Engineer: The target is an HTH hxlR-type domain-containing protein from Verrucomicrobiota.

Its sequence is: MPAKKARFIPLSDRKAYHRFEDVIGCKWSTLVVAAVSQGVTRPGELERYIPGISTKVLNERLRKLVDFQVLSRTEQSGLPARVDYALTDNGTKLAALLEQVRLLNAQHPDPAS

The starting minibinder is: ESEDELFERLYREFMDFAERNRGDERIRREARIIREMKEILSSPAMREFMIEYLLFEMERLMQ

This is the structural model for those sequences.
Amino acid sequence: MPAKKARFIPLSDRKAYHRFEDVIGCKWSTLVVAAVSQGVTRPGELERYIPGISTKVLNERLRKLVDFQVLSRTEQSGLPARVDYALTDNGTKLAALLEQVRLLNAQHPDPAS
Amino acid sequence: ESEDELFERLYREFMDFAERNRGDERIRREARIIREMKEILSSPAMREFMIEYLLFEMERLMQ
């Protein structure tokens, strides 16, 4: 059994605990949410809207955001299927909060346009 | 320790830090945002996301 100890997390443990790929994936997820909030609803459009994201990463983030109940996925039956994503009620609230984070970061000593 | 218990400990730690630094408007705004995320994102799947977000903000702001 793992030993129980106080959950103080030193700086070095926090870096290891972050799981670097999960932190980067979280950033991609916030960009996807922001894009969908702007009306970009189709995977091909999202891929163009978010510079540097790969098709694989985008599809993984979309799947997780649906599992998180942040996005809803609508699929037209048929061949080929067409897929659109939209914010759920929770997704809309999350997008508003993430926009506040963006605005806050822009106000602090980063006046670059 | 469960993910919920870990999140609650980290959440309290950040909020205590924010209270000690309540003169810093950036820290107060982040504390409000994190508090609202906690209320909105209640599903178990989102708990892991919330932990990673909180740890990222703690490292950025508590340095």
């Amino acid at each position: 059994m793992p030993a129980k100890k106080a959950r103080f997390i030193p700086l070095s443990d926090r870096k290891a605990y972050h799981r670097f790929e999960d932190v980067i994936g979280c950033k991609w997820s916030t960009l996807v949410v922001a894009a969908v909030s702007q009306g970009v609803t189709r995977p091909g459009e999202l891929e163009r809207y978010i510079p540097g994201i790969s098709t694989k990463v985008l599809n993984e983030r979309l799947r997780k955001l649906v599992d998180f109940q942040v996005l809803s996925r609508t699929e037209q039956s048929g061949l080929p299927a067409r897929v659109d994503y939209a914010l759920t009620d929770n997704g809309t609230k999350l997008a508003a909060l993430l926009e506040q984070v963006r605005l806050l970061n822009a106000q602090h000593p980063d006046p670059a346009s | 320790e469960s993910e919920d218990e870990l999140f609650e400990r980290l959440y309290r730690e950040f909020m205590d830090f924010a209270e000690r630094n309540r003169g810093d408007e950036r820290i107060r705004r982040e504390a409000r945002i994190i508090r609202e995320m906690k209320e909105i994102l209640s599903s178990p799947a989102m708990r892991e996301f919330m932990i990673e977000y909180l740890l990222f903000e703690m490292e950025r702001l508590m340095q």

Analyst: All structures and binding effects here are computed rather than measured, and may be mistaken.

Engineer: The first design is R9W+E59Y, in the binder's first and third helices. What happens?

Analyst: The starting binder has no reliable placement on the target, so neither old residue has known partners. Predicted binding is essentially unchanged. With two aromatics in place of charged side chains, the placement remains uncertain, and the starting sequence stays as the baseline.

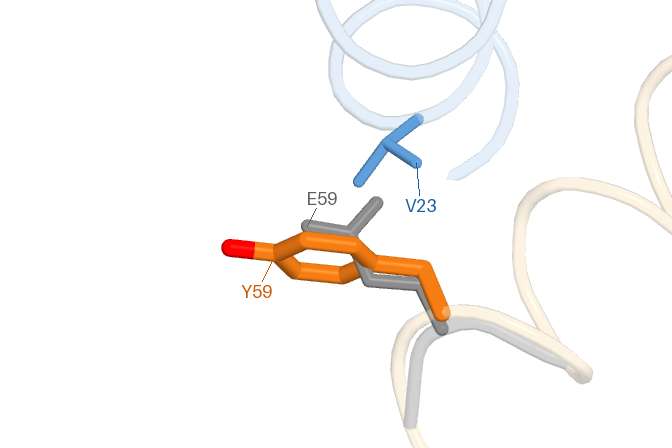
E59Y is shown near target V23, with the old binder laid onto the new pose, the old side chain gray, the new one orange and the target residue blue. Throughout, dashed lines are the polar contacts of just the one model drawn; the text counts only contacts that most of the models share.

Engineer: What about R26D+E36H, both in the second helix?

Analyst: Their original contacts are also unknown. Predicted affinity falls. One change reverses a charge and the other removes an acid, but without a dependable model of the complex I can't say which matters.

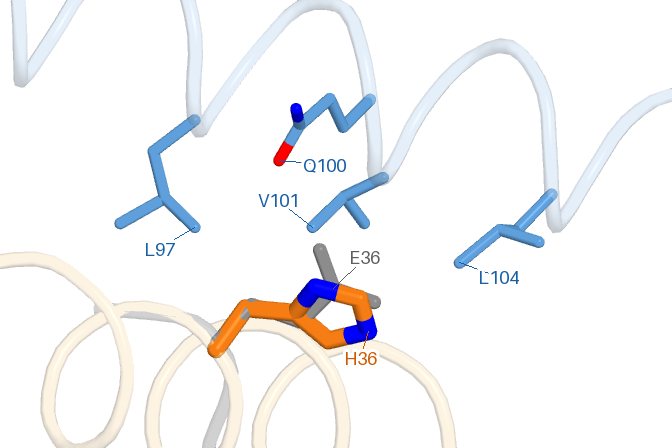
E36H appears with target L97, Q100, V101 and L104, the old binder superimposed on the new pose.

Engineer: And I51W+E59T, at two third-helix positions with no established partners?

Analyst: This design is predicted to bind worse, and its position is still unresolved. Tryptophan adds bulk and threonine tends to be unfavorable in helices, so either might disturb the binder's fold.

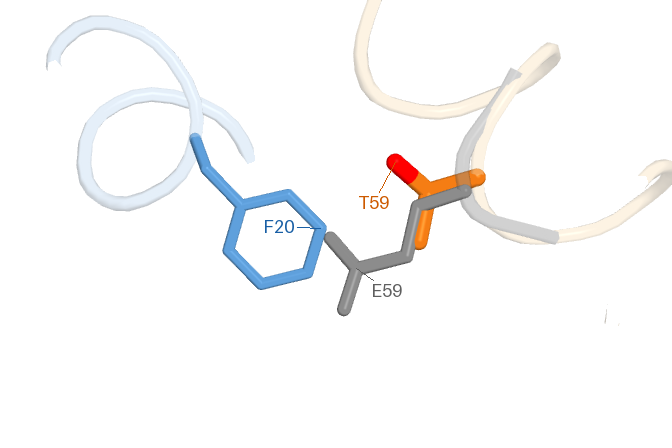
E59T is drawn beside target F20, with the old binder laid onto the new pose.

Engineer: I33F+L55T alters the second and third helices together. How does it fare?

Analyst: Neither old side chain can be assigned a contact. The predicted effect is negative. One hydrophobic residue grows and another becomes smaller and more polar, but no trustworthy interface emerges to explain the loss.

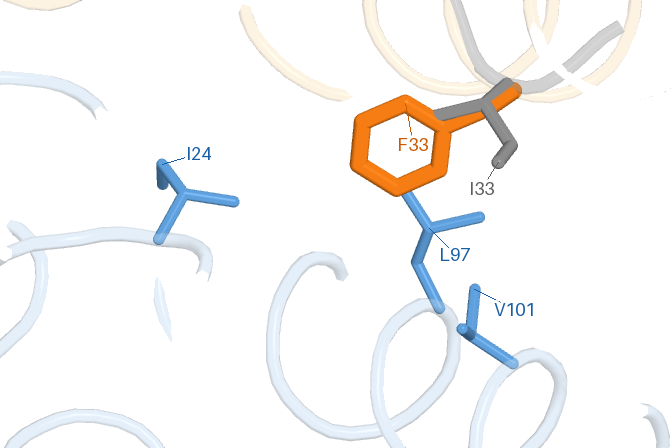
I33F is shown with target I24, L97 and V101, the old binder overlaid on the new pose.

Engineer: Next is E52W+M58Q, swapping an acid for an aromatic and a methionine for an amide in the third helix.

Analyst: Again the starting contacts are undefined. The modelled interaction gets weaker, and the docking is too uncertain to show why. The baseline is still the starting sequence.

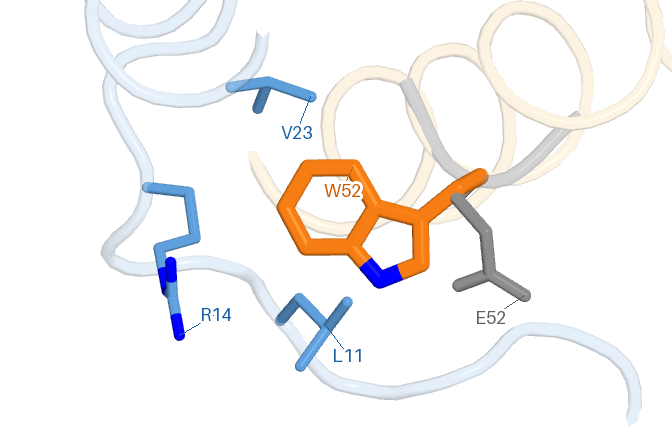
E52W appears with target L11, R14 and V23, the old binder aligned to the new pose.

Engineer: What does R26Y do, replacing that second-helix arginine whose partners are unknown?

Analyst: Predicted affinity rises, and this becomes the baseline. The binder now has a well-defined placement, with its Y26 lying against target L104, N105 and H108 and hydrogen bonding to N105. A ring with a polar tip probably anchors it on this partly hydrophobic, partly polar patch. Neither arginine nor the aspartate tried earlier offers that combination.

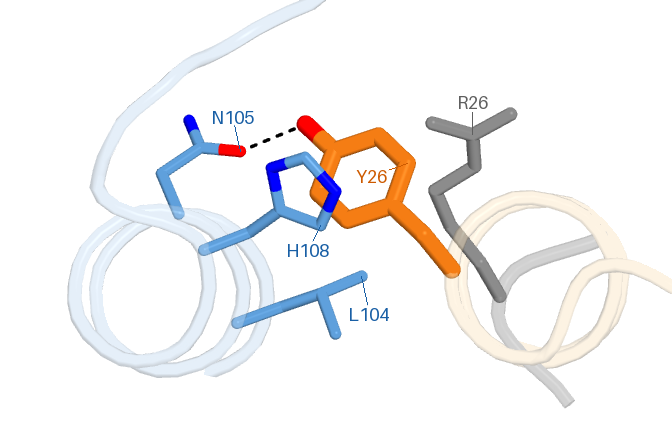
R26Y is shown with target L104, N105 and H108.

Engineer: On top of that comes I40V+A45P. Where do those sit?

Analyst: Binder I40, in the second helix, touches target K93, while A45, in the third, meets target F68 and Q69. Predicted binding is improved, so both changes carry forward. The new residues keep those partners, and binder E36 gains contact with target L97. Proline may steady the start of its helix, or the smaller valine may allow a closer fit, but their contributions can't be separated.

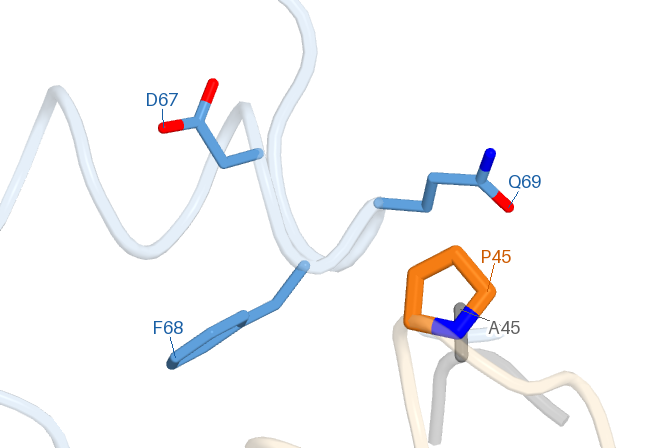
A45P is drawn beside target D67, F68 and Q69.

Engineer: How about F49Y in the third helix?

Analyst: Binder F49 nestles among target L65, F68 and L94. Predicted affinity falls sharply, and the binder can no longer be placed reliably. Tyrosine adds only a hydroxyl, which suggests that this hydrophobic site lacks either room or a hydrogen-bond partner for it. F49 stays.

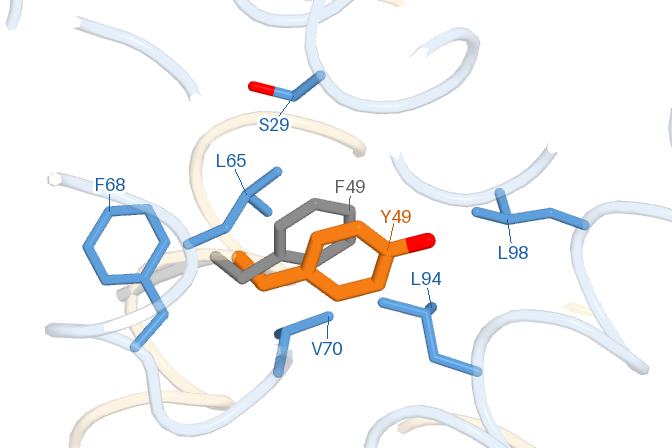
F49Y appears among target L65, F68, L94 and L98, with the variant laid onto the earlier pose.

Engineer: And R20Y, in the first helix?

Analyst: Binder R20 makes no consistent contact with the target. Predicted binding stays about the same. The tyrosine finds no lasting partner either, so the position probably lies outside the interface, and the baseline keeps arginine.

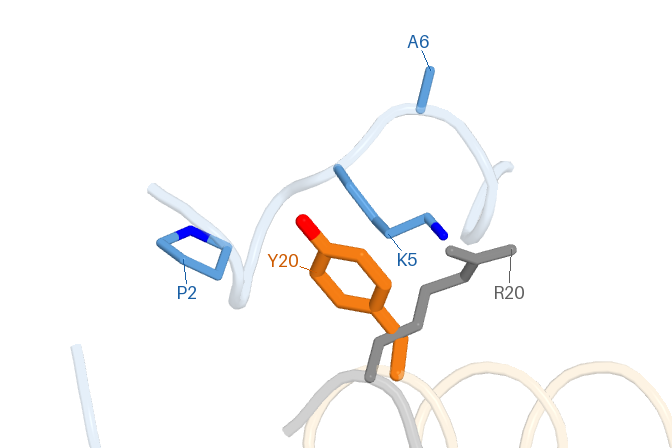
R20Y is shown with target P2, K5 and A6.

Engineer: M37Y puts a tyrosine in the second helix. What does it replace?

Analyst: A methionine resting against target L97 and L98. The design is predicted to bind far worse and loses its defined placement. A flexible, nonpolar chain can mold itself to those leucines, whereas a rigid ring with a hydroxyl probably cannot. M37 is retained.

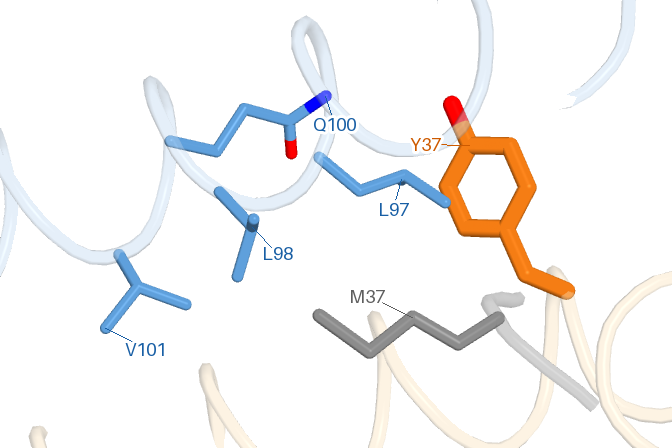
M37Y is drawn with target L97, L98, Q100 and V101, the variant superimposed on the earlier pose.

Engineer: What about E30L, on the same helix?

Analyst: Binder E30 only grazes target V101 and L104. The modelled interaction gets stronger, and the change joins the baseline. L30 settles against target V101, although binder F56 loses contact with target V23. The likely benefit is that a nonpolar side chain now faces a nonpolar surface, where a charge was poorly matched.

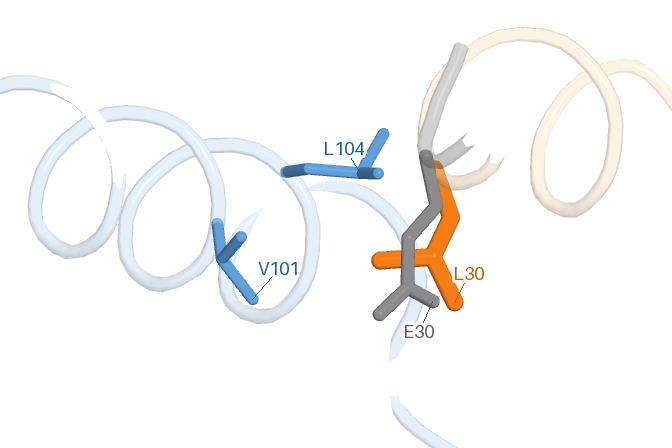
E30L appears beside target V101 and L104.

Engineer: Then F56E, in the third helix?

Analyst: In the baseline, F56 lies against target C26 and K27. Predicted binding is reduced, so phenylalanine stays. Glutamate keeps only the C26 contact and forms no salt bridge with K27. Binder R9 also loses its salt bridge to target D13, while binder E52 moves away from the like charge of target D22. Losing the ring's broad packing surface plausibly outweighs that relief.

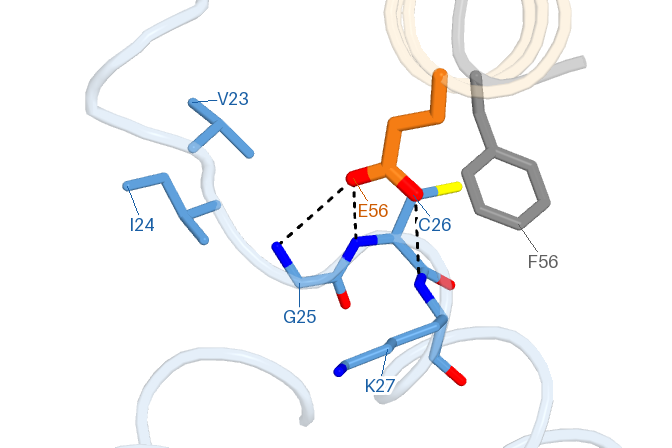
F56E is shown with target V23, C26 and K27.

Engineer: What does F49I do?

Analyst: At this stage the binder's ring contacts target F68 and L94. The predicted effect is strongly negative, and the baseline stands. Isoleucine touches target I24 and F68 as the binder shifts. Binder L30 trades target V101 for L104, binder M37 loses target L98, and binder P45 loses target Q69. Hydrophobicity alone seems insufficient here: the size and flat shape of phenylalanine probably hold the interface in register.

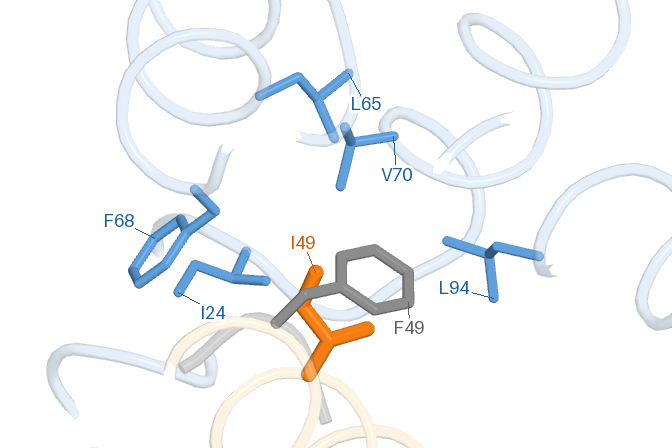
F49I is drawn among target I24, L65, F68 and L94.

Engineer: Next is R29E+M46Q. What are the old residues doing?

Analyst: Binder R29, in the second helix, touches target L104 and hydrogen bonds to Q107. Binder M46, in the third, contacts target V70, N90 and L94. The pair is predicted to bind better and becomes the baseline. E29 keeps the L104 contact without the hydrogen bond, and Q46 hydrogen bonds to target N90.

Elsewhere, the backbone of binder V40 also bonds to N90, binder R32 bonds to target Q100, and binder M37 reaches target L94, though binder R9 loses its salt bridge to target D13. The added hydrogen bonds may explain the gain, but neither change can take the credit alone.

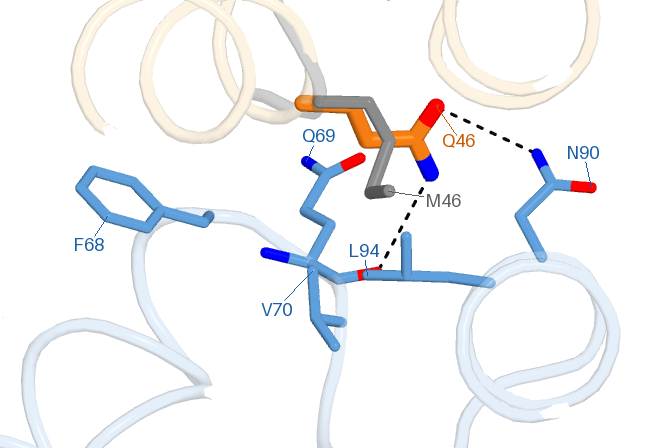
M46Q appears with target F68, Q69, V70, N90 and L94.

Engineer: How does L6I+M58R compare?

Analyst: Binder L6, in the first helix, just brushes target R19, and binder M58, in the third, touches target I9. Predicted affinity is about level, so neither change is kept. I6 remains marginal and R58 has no stable partner, suggesting that the contact with I9 contributes little.

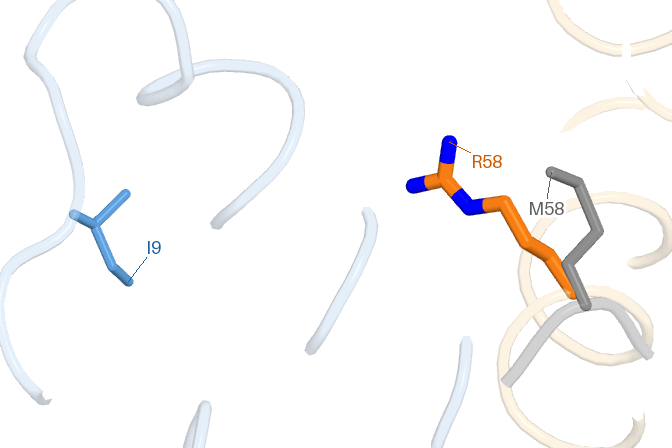
M58R is shown near target I9.

Engineer: And F49N+Q63H?

Analyst: Binder F49 sits against target L65, F68 and L94, while Q63, at the binder's tail, has no regular partner. The modelled interaction gets much weaker, and both changes are dropped. N49 retains only F68, and H63 stays unengaged.

The binder shifts, bringing its Q46 against target F68, with a hydrogen bond to that residue's backbone, and its E59 against target L11. Binder L30, V40 and P45 lose their respective V101 contact, N90 hydrogen bond and Q69 contact on the target. Losing the ring is the likely cause, given the other changes at position 49, although this pair doesn't isolate it.

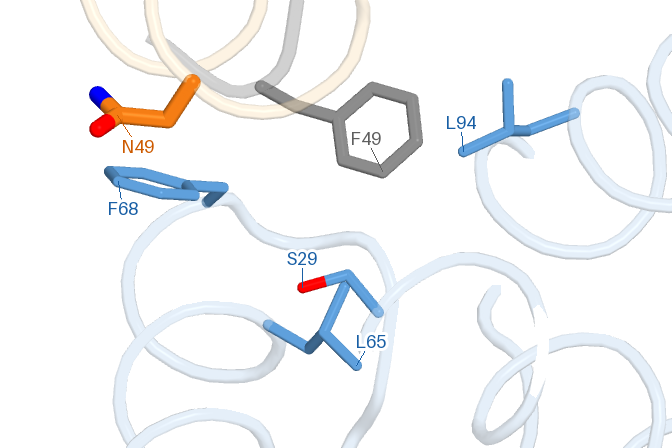
F49N is drawn with target S29, L65, F68 and L94.

Engineer: Which design is best overall?

Analyst: The one carrying R26Y+R29E+E30L+I40V+A45P+M46Q. It is predicted to bind far better than the start, with a confidently modelled interface.

Its sequence is: ESEDELFERLYREFMDFAERNRGDEYIRELARIIREMKEVLSSPPQREFMIEYLLFEMERLMQ

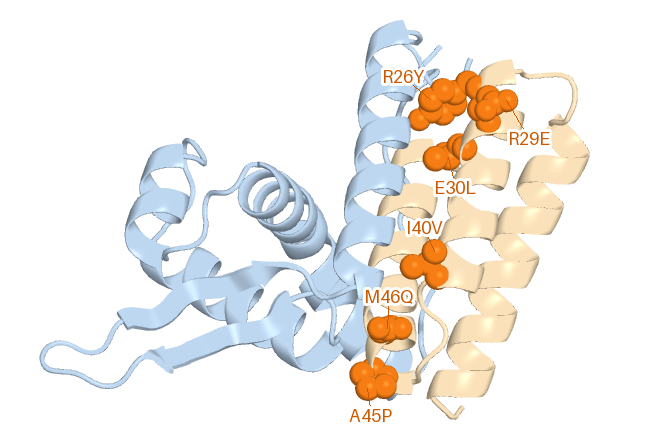
The whole final complex has the target in pale blue, the binder in pale orange and the side chains that differ from the start as orange spheres.

Engineer: So what does this target want from a binder?

Analyst: The predictions favor a closely fitted hydrophobic face on the binder's second and third helices, edged with hydrogen bonds. On the second helix, that means tyrosine at 26 for target L104, N105 and H108, then nonpolar L30, I33 and flexible M37 along target V101, L97, L98 and L94.

On the third, they favor phenylalanine at 49 for target L65, F68 and L94, and aromatic packing from Y53 and F56 around target C26. Binder P45 meets target F68 and Q69, while binder Q46 and R32 supply hydrogen bonds to target N90 and Q100. Binder E48 forms a salt bridge with target R19, as does binder E52 with target R61 and K64. Apart from the two phenylalanines, none of these is tested alone.

The predictions argue against a charge like glutamate's at 30 or 56, a bulky tyrosine at 37, and any of the tried replacements at 49, where even one added hydroxyl is costly.